Shaping a minibinder for shikimate kinase

An arginine sits in a glycine-rich loop near the start of the Entotheonella shikimate kinase, with helices on either side of the site. This enzyme is our target, and the binder is a 91-residue, three-helix protein. Every structure and binding effect described here is a computed prediction, not a measurement.

Target: MNVILTGMRGTGKSSIGSALAARLAFRFVDTDEVIETLAGQRIADIVAEQGWAHFRELERQAVIQCAAADRQVIAVGGGTLMDEGNTAYLKAQGVVVLLVCELSILQRRISGEGNRPSLTGQGSAVAELAHVWETRRERYYAVADITVDVSEETEDFMQDTVRKATQVEGLLQQYGKDIISK

Starting binder: DDDDDDDDDFDEEEVEELARKMAKAFVKALRETREENGGGGNLLEDIELVARFAKEFNKVIDEIPNPKVKDMLKKKLQEFWEFFLEYMIFR

Modelled complex:
């Protein structure tokens, strides 16, 4: 069984995913890294130099490669689960967990990732972020088996990450019991 | 009707190559902006960069006299922007 993590940037796919993998004694895998390894290039360069269609071919190869193994926590990139074929491969022996975060909190986390706050024209970029989420959220909720709100935080990021990974683990255990009891 | 068939003024392969060159220019600018900021990216700054390039590219495309070429190029770039926004936002 694999755990498939999806969610907007800043929800903690990598940090929570790594902690969850450690708790489950699973491997942590990031499909974007698999794509870049397959191509020997960064994703932005793949798209610019070889086109969107070639990136989708590499994405499919990465998905098939990841779906062929088990005992993994797999963080997937943007658009991966918008493709029904990719979703079918990943869900064949995987559970999809969508990480969600209140937009205002997510905005604050994203603004702090760079070297400095930089939101000149803040309203339009924030509005675009919200717009993309609104136009995509229905599909992401539809493919998710479990949705987890990761908005809560304290000043201790590491403790927050462990707590959220433990929460996801508990929800996965309950999901497994519900399937077996049916 | 005497312009040697309107179809002869329209080459889909050349439009696709132009769209790819415009996409390459954007990705190059994105990389250069990240290097100027010490290698770290801010998602909201990246979204603003998309908006600026979309606006500048539309100005160039709007000057194209052939409406079939203009519409095809706008469609291809719109597909690219939608992909790149989702890629960046859900990474």
């Amino acid at each position: 069984m694999n755990v498939i993590l999806t969610g907007m940037r800043g929800t903690g796919k990598s940090s929570i995913g790594s902690a969850l993998a450690a708790r489950l004694a699973f491997r942590f895998v990031d499909t974007d890294e698999v794509i870049e390894t397959l191509a020997g290039q960064r994703i932005a360069d793949i798209v610019a130099e070889q086109g969107w269609a070639h990136f989708r071919e590499l994405e499919r190869q990465a998905v098939i490669q990841c779906a062929a193994a088990d005992r993994q926590v797999i963080a997937v990139g943007g658009g991966t689960l918008m493709d029904e074929g990719n979703t079918a491969y990943l869900k064949a022996q995987g559970v999809v967990v969508l990480l969600v975060c209140e937009l205002s909190i997510l905005q604050r986390r994203i603004s702090g990732e760079g070297n400095r706050p930089s939101l000149t024209g803040q309203g339009s970029a924030v509005a675009e972020l919200a717009h993309v989420w609104e136009t995509r959220r229905e599909r992401y909720y539809a493919v998710a088996d479990i949705t987890v709100d990761v908005s809560e935080e304290t000043e201790d990021f590491m403790q927050d990450t462990v707590r959220k990974a433990t929460q996801v683990e508990g929800l996965l255990q309950q999901y497994g019991k519900d399937i077996i009891s049916k | 009707d005497d312009d040697d068939d309107d179809d002869d003024d329209f080459d889909e392969e050349e439009v696709e190559e132009l769209a790819r060159k415009m996409a390459k220019a954007f990705v190059k600018a994105l990389r250069e902006t990240r290097e100027e900021n010490g290698g770290g990216g801010n998602l909201l700054e990246d979204i603003e960069l998309v908006a600026r390039f979309a606006k500048e590219f539309n100005k160039v495309i709007d000057e194209i006299p052939n409406p079939k070429v203009k519409d095809m190029l706008k469609k291809k770039l719109q597909e690219f922007w939608e992909f790149f926004l989702e890629y960046m936002i859900f990474r």

Each step makes substitutions in the template, the best binder so far, and is compared with it.

Does L44F + E86D reduce binding? In the binder's second helix, L44 touches the target's A125 and V126; in its third, E86 meets G78, G79, R136 and Y140. Yes, predicted binding falls. F44 reaches further, to L106, Q107, I110 and L129, while D86 keeps a salt bridge to R136 but loses Y140. The contacts don't reveal which is responsible.

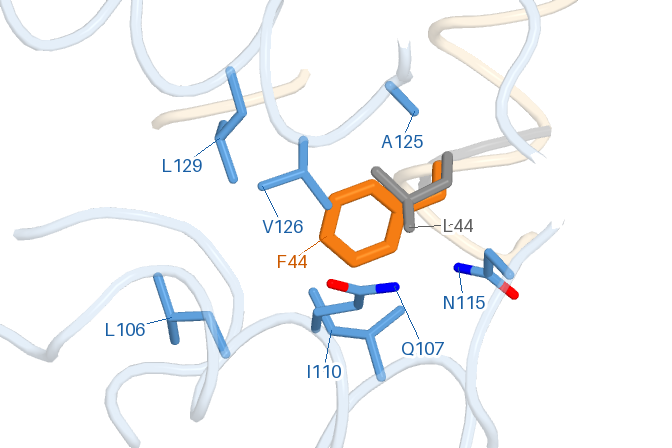
L44F near target L106, I110 and V126, with the old side chain gray, the new one orange and the target's residues blue. The close-ups each come from a single predicted structure, whose polar contacts are dashed; a bond that most other predictions lack is treated as absent in the text.

How does I89M + F90W alter the interaction? Near the binder's tail, I89 rests against the target's M8, L129 and V132, and F90 lies among G7, M8, W133, R136 and Y140. The modelled interaction is diminished. M89 keeps the same partners, while W90 hydrogen-bonds to T6 and G7 but leaves R136. The larger ring may fit this pocket less well.

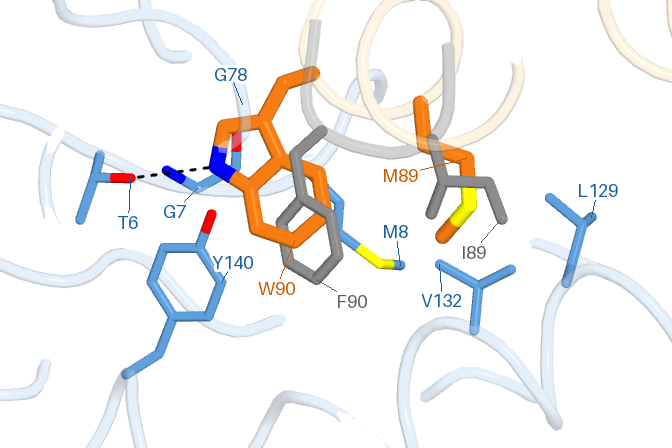
F90W and I89M with target T6, G7, M8, L129 and Y140.

Does E82D + F83L + R91Y improve binding? Binder E82 grazes the target's R136, F83 covers V47, W52 and F55, and the terminal R91 pairs with D32. No, predicted binding is worse. D82 drifts clear, L83 retains only W52, and Y91 touches D32 and G77 and hydrogen-bonds to E59. Losing the positive side chain beside acidic D32 is a plausible cost.

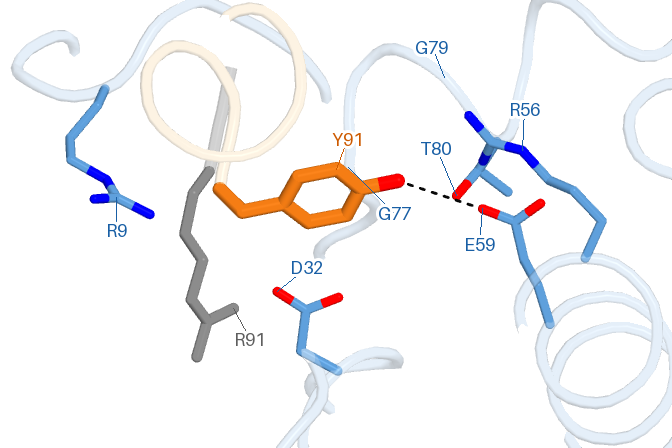
R91Y with target D32, E59 and G77.

Does A51L + E82D weaken binding? A51, in the binder's second helix, has no lasting contact, and E82 only brushes the target's R136. No, predicted binding increases, and this becomes the template. L51 reaches S124 and E128, while D82 remains marginal. Leucine probably covers helix surface that alanine is too short to reach.

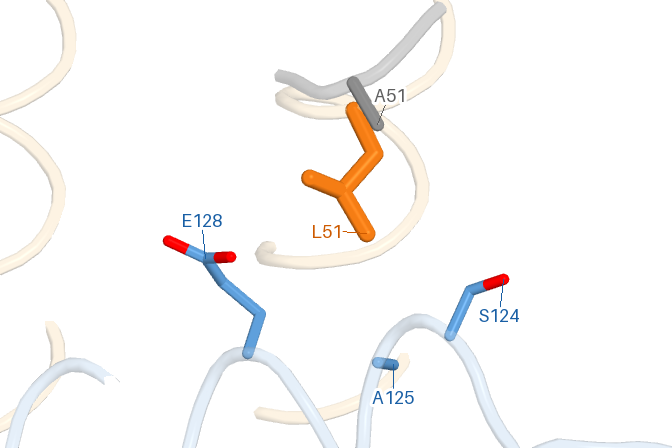
A51L with target S124, A125 and E128.

What does A23I + L43D + F84I do to the interaction? Binder A23, in the first helix, skims the target's A48, L43 lies against R9 and I110, and F84 meets A44. The predicted interaction weakens. I23 settles against A48 and D43 forms a salt bridge with R9, but D43 loses I110 and I84 loses contact. The new charge pair apparently cannot repay the lost nonpolar packing.

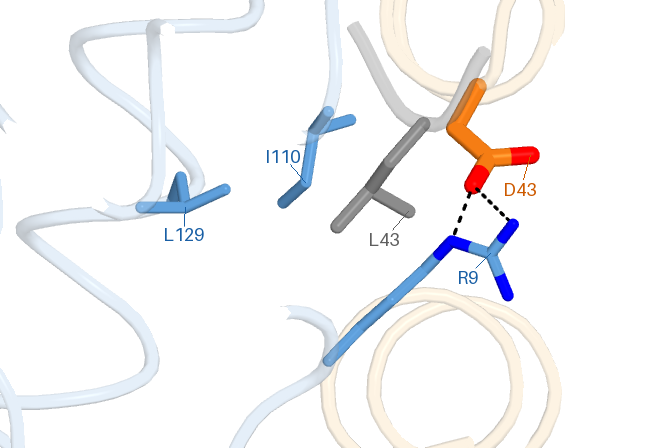
L43D with target R9 and I110.

Does I89V + F90E strengthen binding? Binder I89 sits against the target's M8, L129 and V132, and F90 occupies the pocket by W133 and Y140. No, computed binding is far worse. V89 keeps its partners. E90 pairs with R136 and hydrogen-bonds to G79 and Y140, yet abandons M8 and W133. Burying a carboxylate in place of an aromatic ring is probably costly.

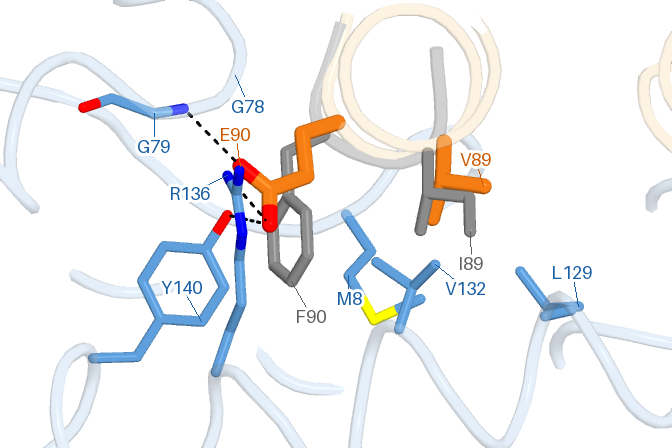
F90E and I89V with target M8, G79, R136 and Y140.

Does N42I + I47F + F80R reduce binding? The binder's loop residue N42 lightly touches the target's R9, I110 and S111; I47 lies along A125, E128 and L129; and F80 meets V47. Yes, predicted binding drops sharply, and no reliable bound arrangement emerges. Crowding at 47 or a charge against the target's valine could be responsible, but there are no trustworthy contacts to check.

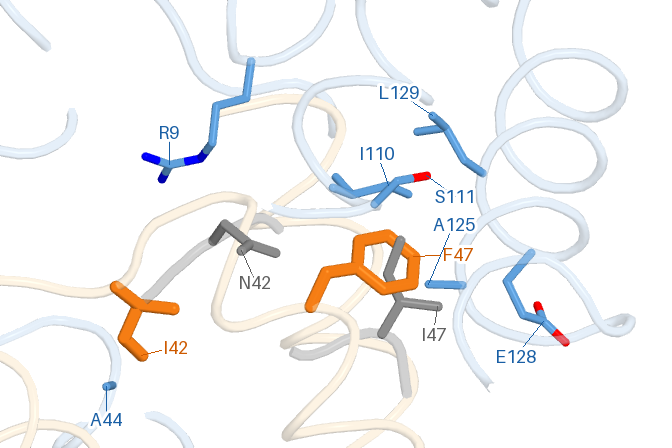
I47F and N42I with target R9, I110, A125 and L129.

How does V27Y + F90I change the interaction? Binder V27 rests on the target's A44 and A48, and F90 fills the pocket beside M8 and Y140. The predicted interaction is greatly diminished, leaving the binder's placement uncertain. Tyrosine may be too bulky against the alanines, and branched isoleucine may be a poor stand-in for a flat ring.

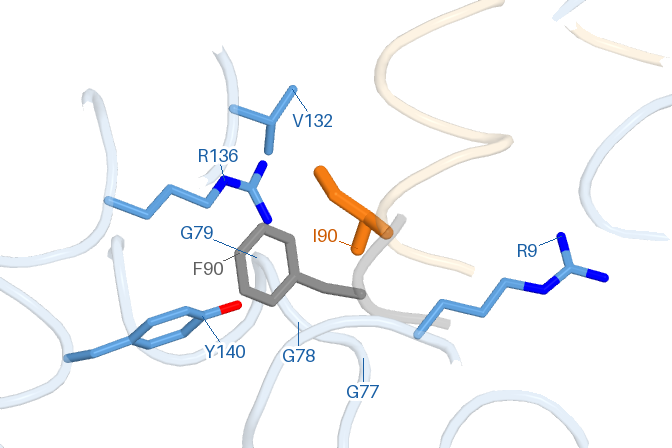
F90I with target G78, R136 and Y140.

Does L51D + D82Y improve binding? Binder L51 covers the target's S124 and E128, while D82 is at the fringe of R136. No, modelled binding is much worse. Y82 only grazes T135 and R136, and D51 puts a negative charge beside E128. Repulsion in place of packing is the likely explanation.

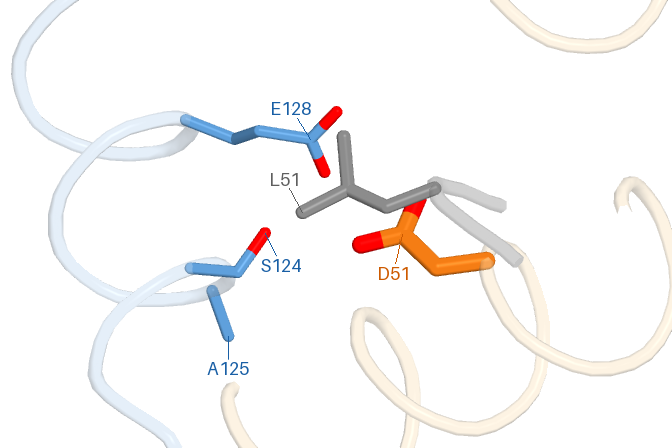
L51D with target S124, A125 and E128.

Does W81K + F84W + R91K lower binding? Binder W81 has no persistent contact, F84 touches the target's A44, and R91 pairs with D32 and E36 but sits near the positive R42. No, predicted binding rises, and all three substitutions enter the template. W84 spans A44 and V47, K91 keeps D32 without the close approach to R42, and K81 stays clear of the target. Broader packing and less repulsion may both help.

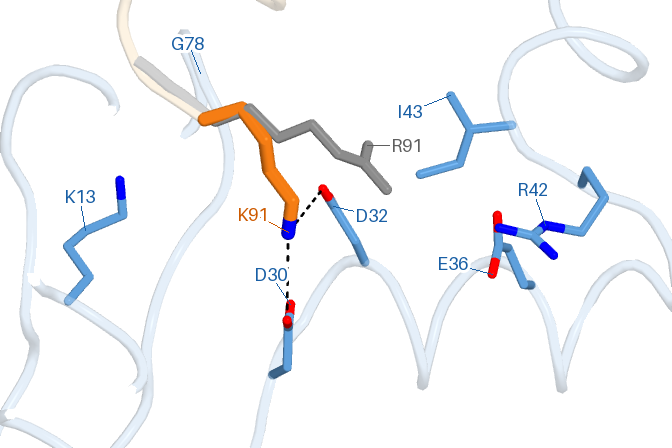
R91K with target K13, D32, E36 and R42.

How does A23Y + V27L + E48R + F83Y affect the interaction? Binder A23 touches the target's A48, V27 meets A44 and A48, E48 skims G121, Q122 and A125, and F83 contacts V47, W52, F55 and R56. The computed interaction is diminished. Y23 loses contact, L27 trades A44 for V47, Y83 keeps only W52, and R48 stays peripheral. Larger side chains on the first helix may sit poorly against the target's alanines.

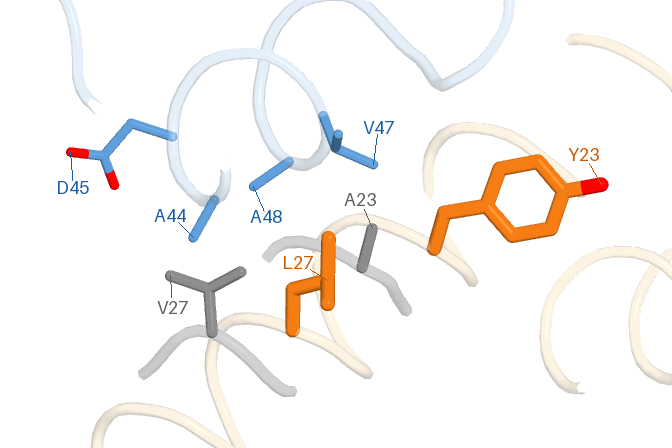
V27L and A23Y with target A44, V47 and A48.

Does E45D + E86D improve binding? Binder E45 forms a salt bridge with the target's R116, and E86 engages G79, R136 and Y140. No, the prediction is roughly neutral, and the template stays. D45 lets go of R116, while D86 retains only R136, which binder D82 now also pairs with. Either the lost contacts matter little or the new pairing offsets them.

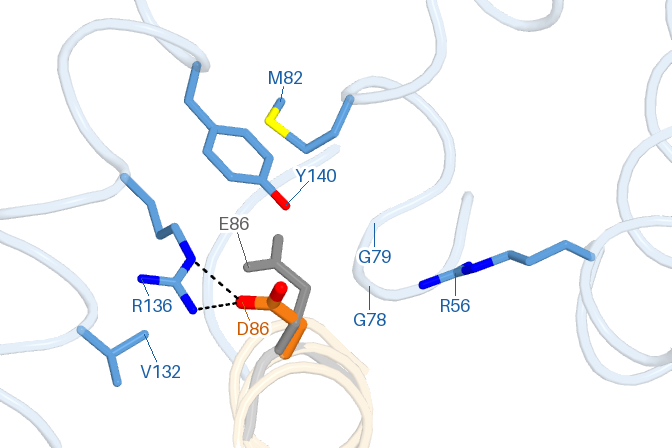
E86D with target G79, R136 and Y140.

Does R31N + L51H + E79L reduce binding? Binder R31 pairs with the target's D45, L51 lies against S124 and E128, and E79 touches W52. Yes, predicted binding declines. N31 hardly reaches D45, L79 loses W52, and H51 hydrogen-bonds to E128 but leaves S124. That bond seems insufficient to cover the combined losses.

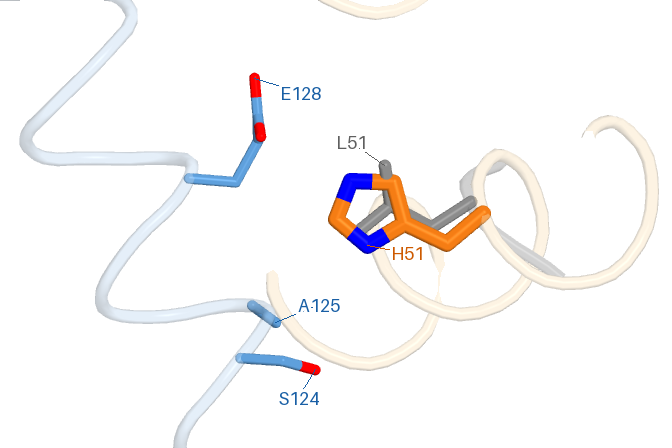
L51H with target S124, A125 and E128.

What does R31Y + R34E + A54V + V60K do to the interaction? Binder R31 pairs with the target's D45, R34 sits near the like-charged R9, and A54 and V60 are off the interface. The modelled interaction is enhanced, and all four carry forward. Y31 lies across R42, A44 and D45, hydrogen-bonding to D45, while E34 forms a salt bridge with R42. V54 and K60 remain out of contact, but binder K81 now pairs with E128. Added packing and better charge matching probably contribute together.

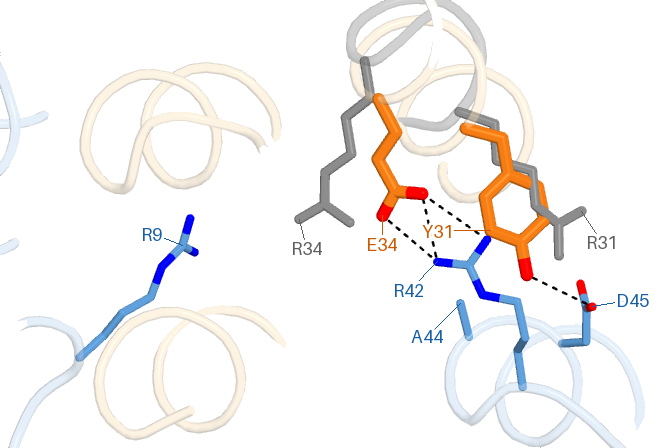
R31Y and R34E with target R9, R42, A44 and D45.

Does Y87R + I89R increase binding? Binder Y87 leans on the target's I43, and I89 nestles among M8, L129 and V132. No, predicted binding is far worse, with no dependable placement for the binder. Both arginines replace side chains that face nonpolar surface, where charge is likely unwelcome.

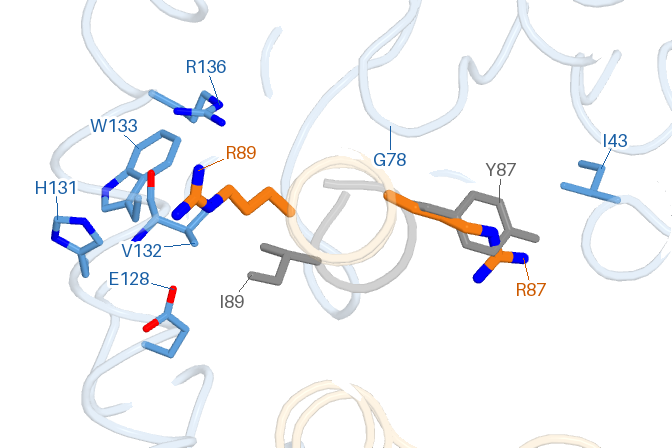
I89R and Y87R, laid onto the earlier design's pose, with target I43, V132 and W133.

Does A23T + F83L + E86D weaken binding? Binder A23 touches the target's A48, F83 spans V47, W52, F55 and R56, and E86 meets G78, G79, R136 and Y140. No, predicted binding increases, and the substitutions are kept. T23 reaches both V47 and A48, while L83 keeps only W52 and D86 only R136. Nearby, binder K24 pairs with E49 and W84 gains W52. Since F83L and E86D also appear in weaker designs, the benefit may come from T23 or from this particular combination.

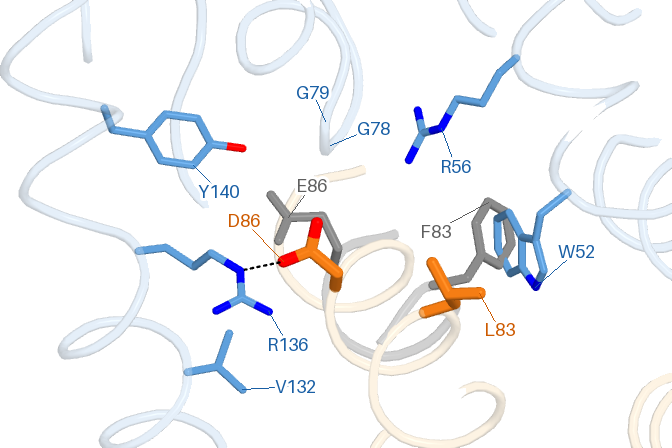
E86D and F83L with target W52, R136 and Y140.

This design is the best overall, predicted to bind far better than the start, with a confidently modelled interface.

Final binder: DDDDDDDDDFDEEEVEELARKMTKAFVKALYETEEENGGGGNLLEDIELVLRFVKEFNKKIDEIPNPKVKDMLKKKLQEFKDLWLDYMIFK

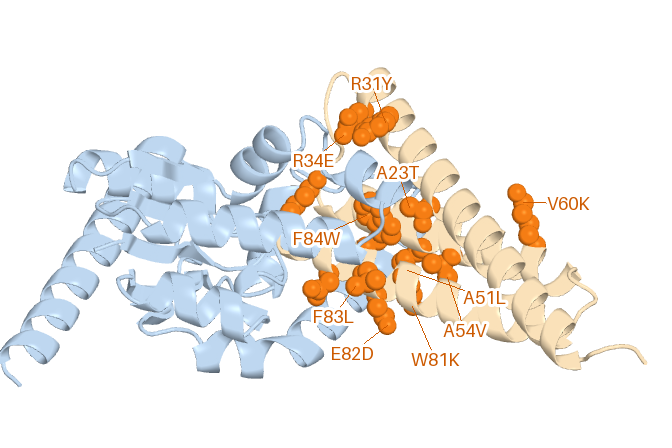
The final complex, with the target pale blue, the binder pale orange and side chains that differ from the start as orange spheres.

So what does this target want? The predictions favor phenylalanine at binder position 90, among the target's M8, W133, R136 and Y140, and isoleucine at 89 against L129 and V132. Backbone hydrogen bonds tie this end of the binder to R9, K13 and G78. On the second helix they favor aliphatic side chains at 43, 44, 47 and 51, covering the target's I110 and its S124 to L129 stretch. The target's surface from R42 to W52 suits compact residues at binder positions 23 and 27, aromatics at 31, 84 and 87, and, in this context, leucine at 83.

Around that packing, the predictions favor matched charges: binder acids at 34 and 86 for the target's R42 and R136, and lysines at 24 and 81 for E49 and E128. Lysine also suits position 91, although its pairing with D32 is absent from the final model. They disfavor charges at nonpolar contacts, an acid at 51, large rings at 23 or 27, and each replacement tried for F90. Because substitutions always come in groups here, these preferences remain inferences.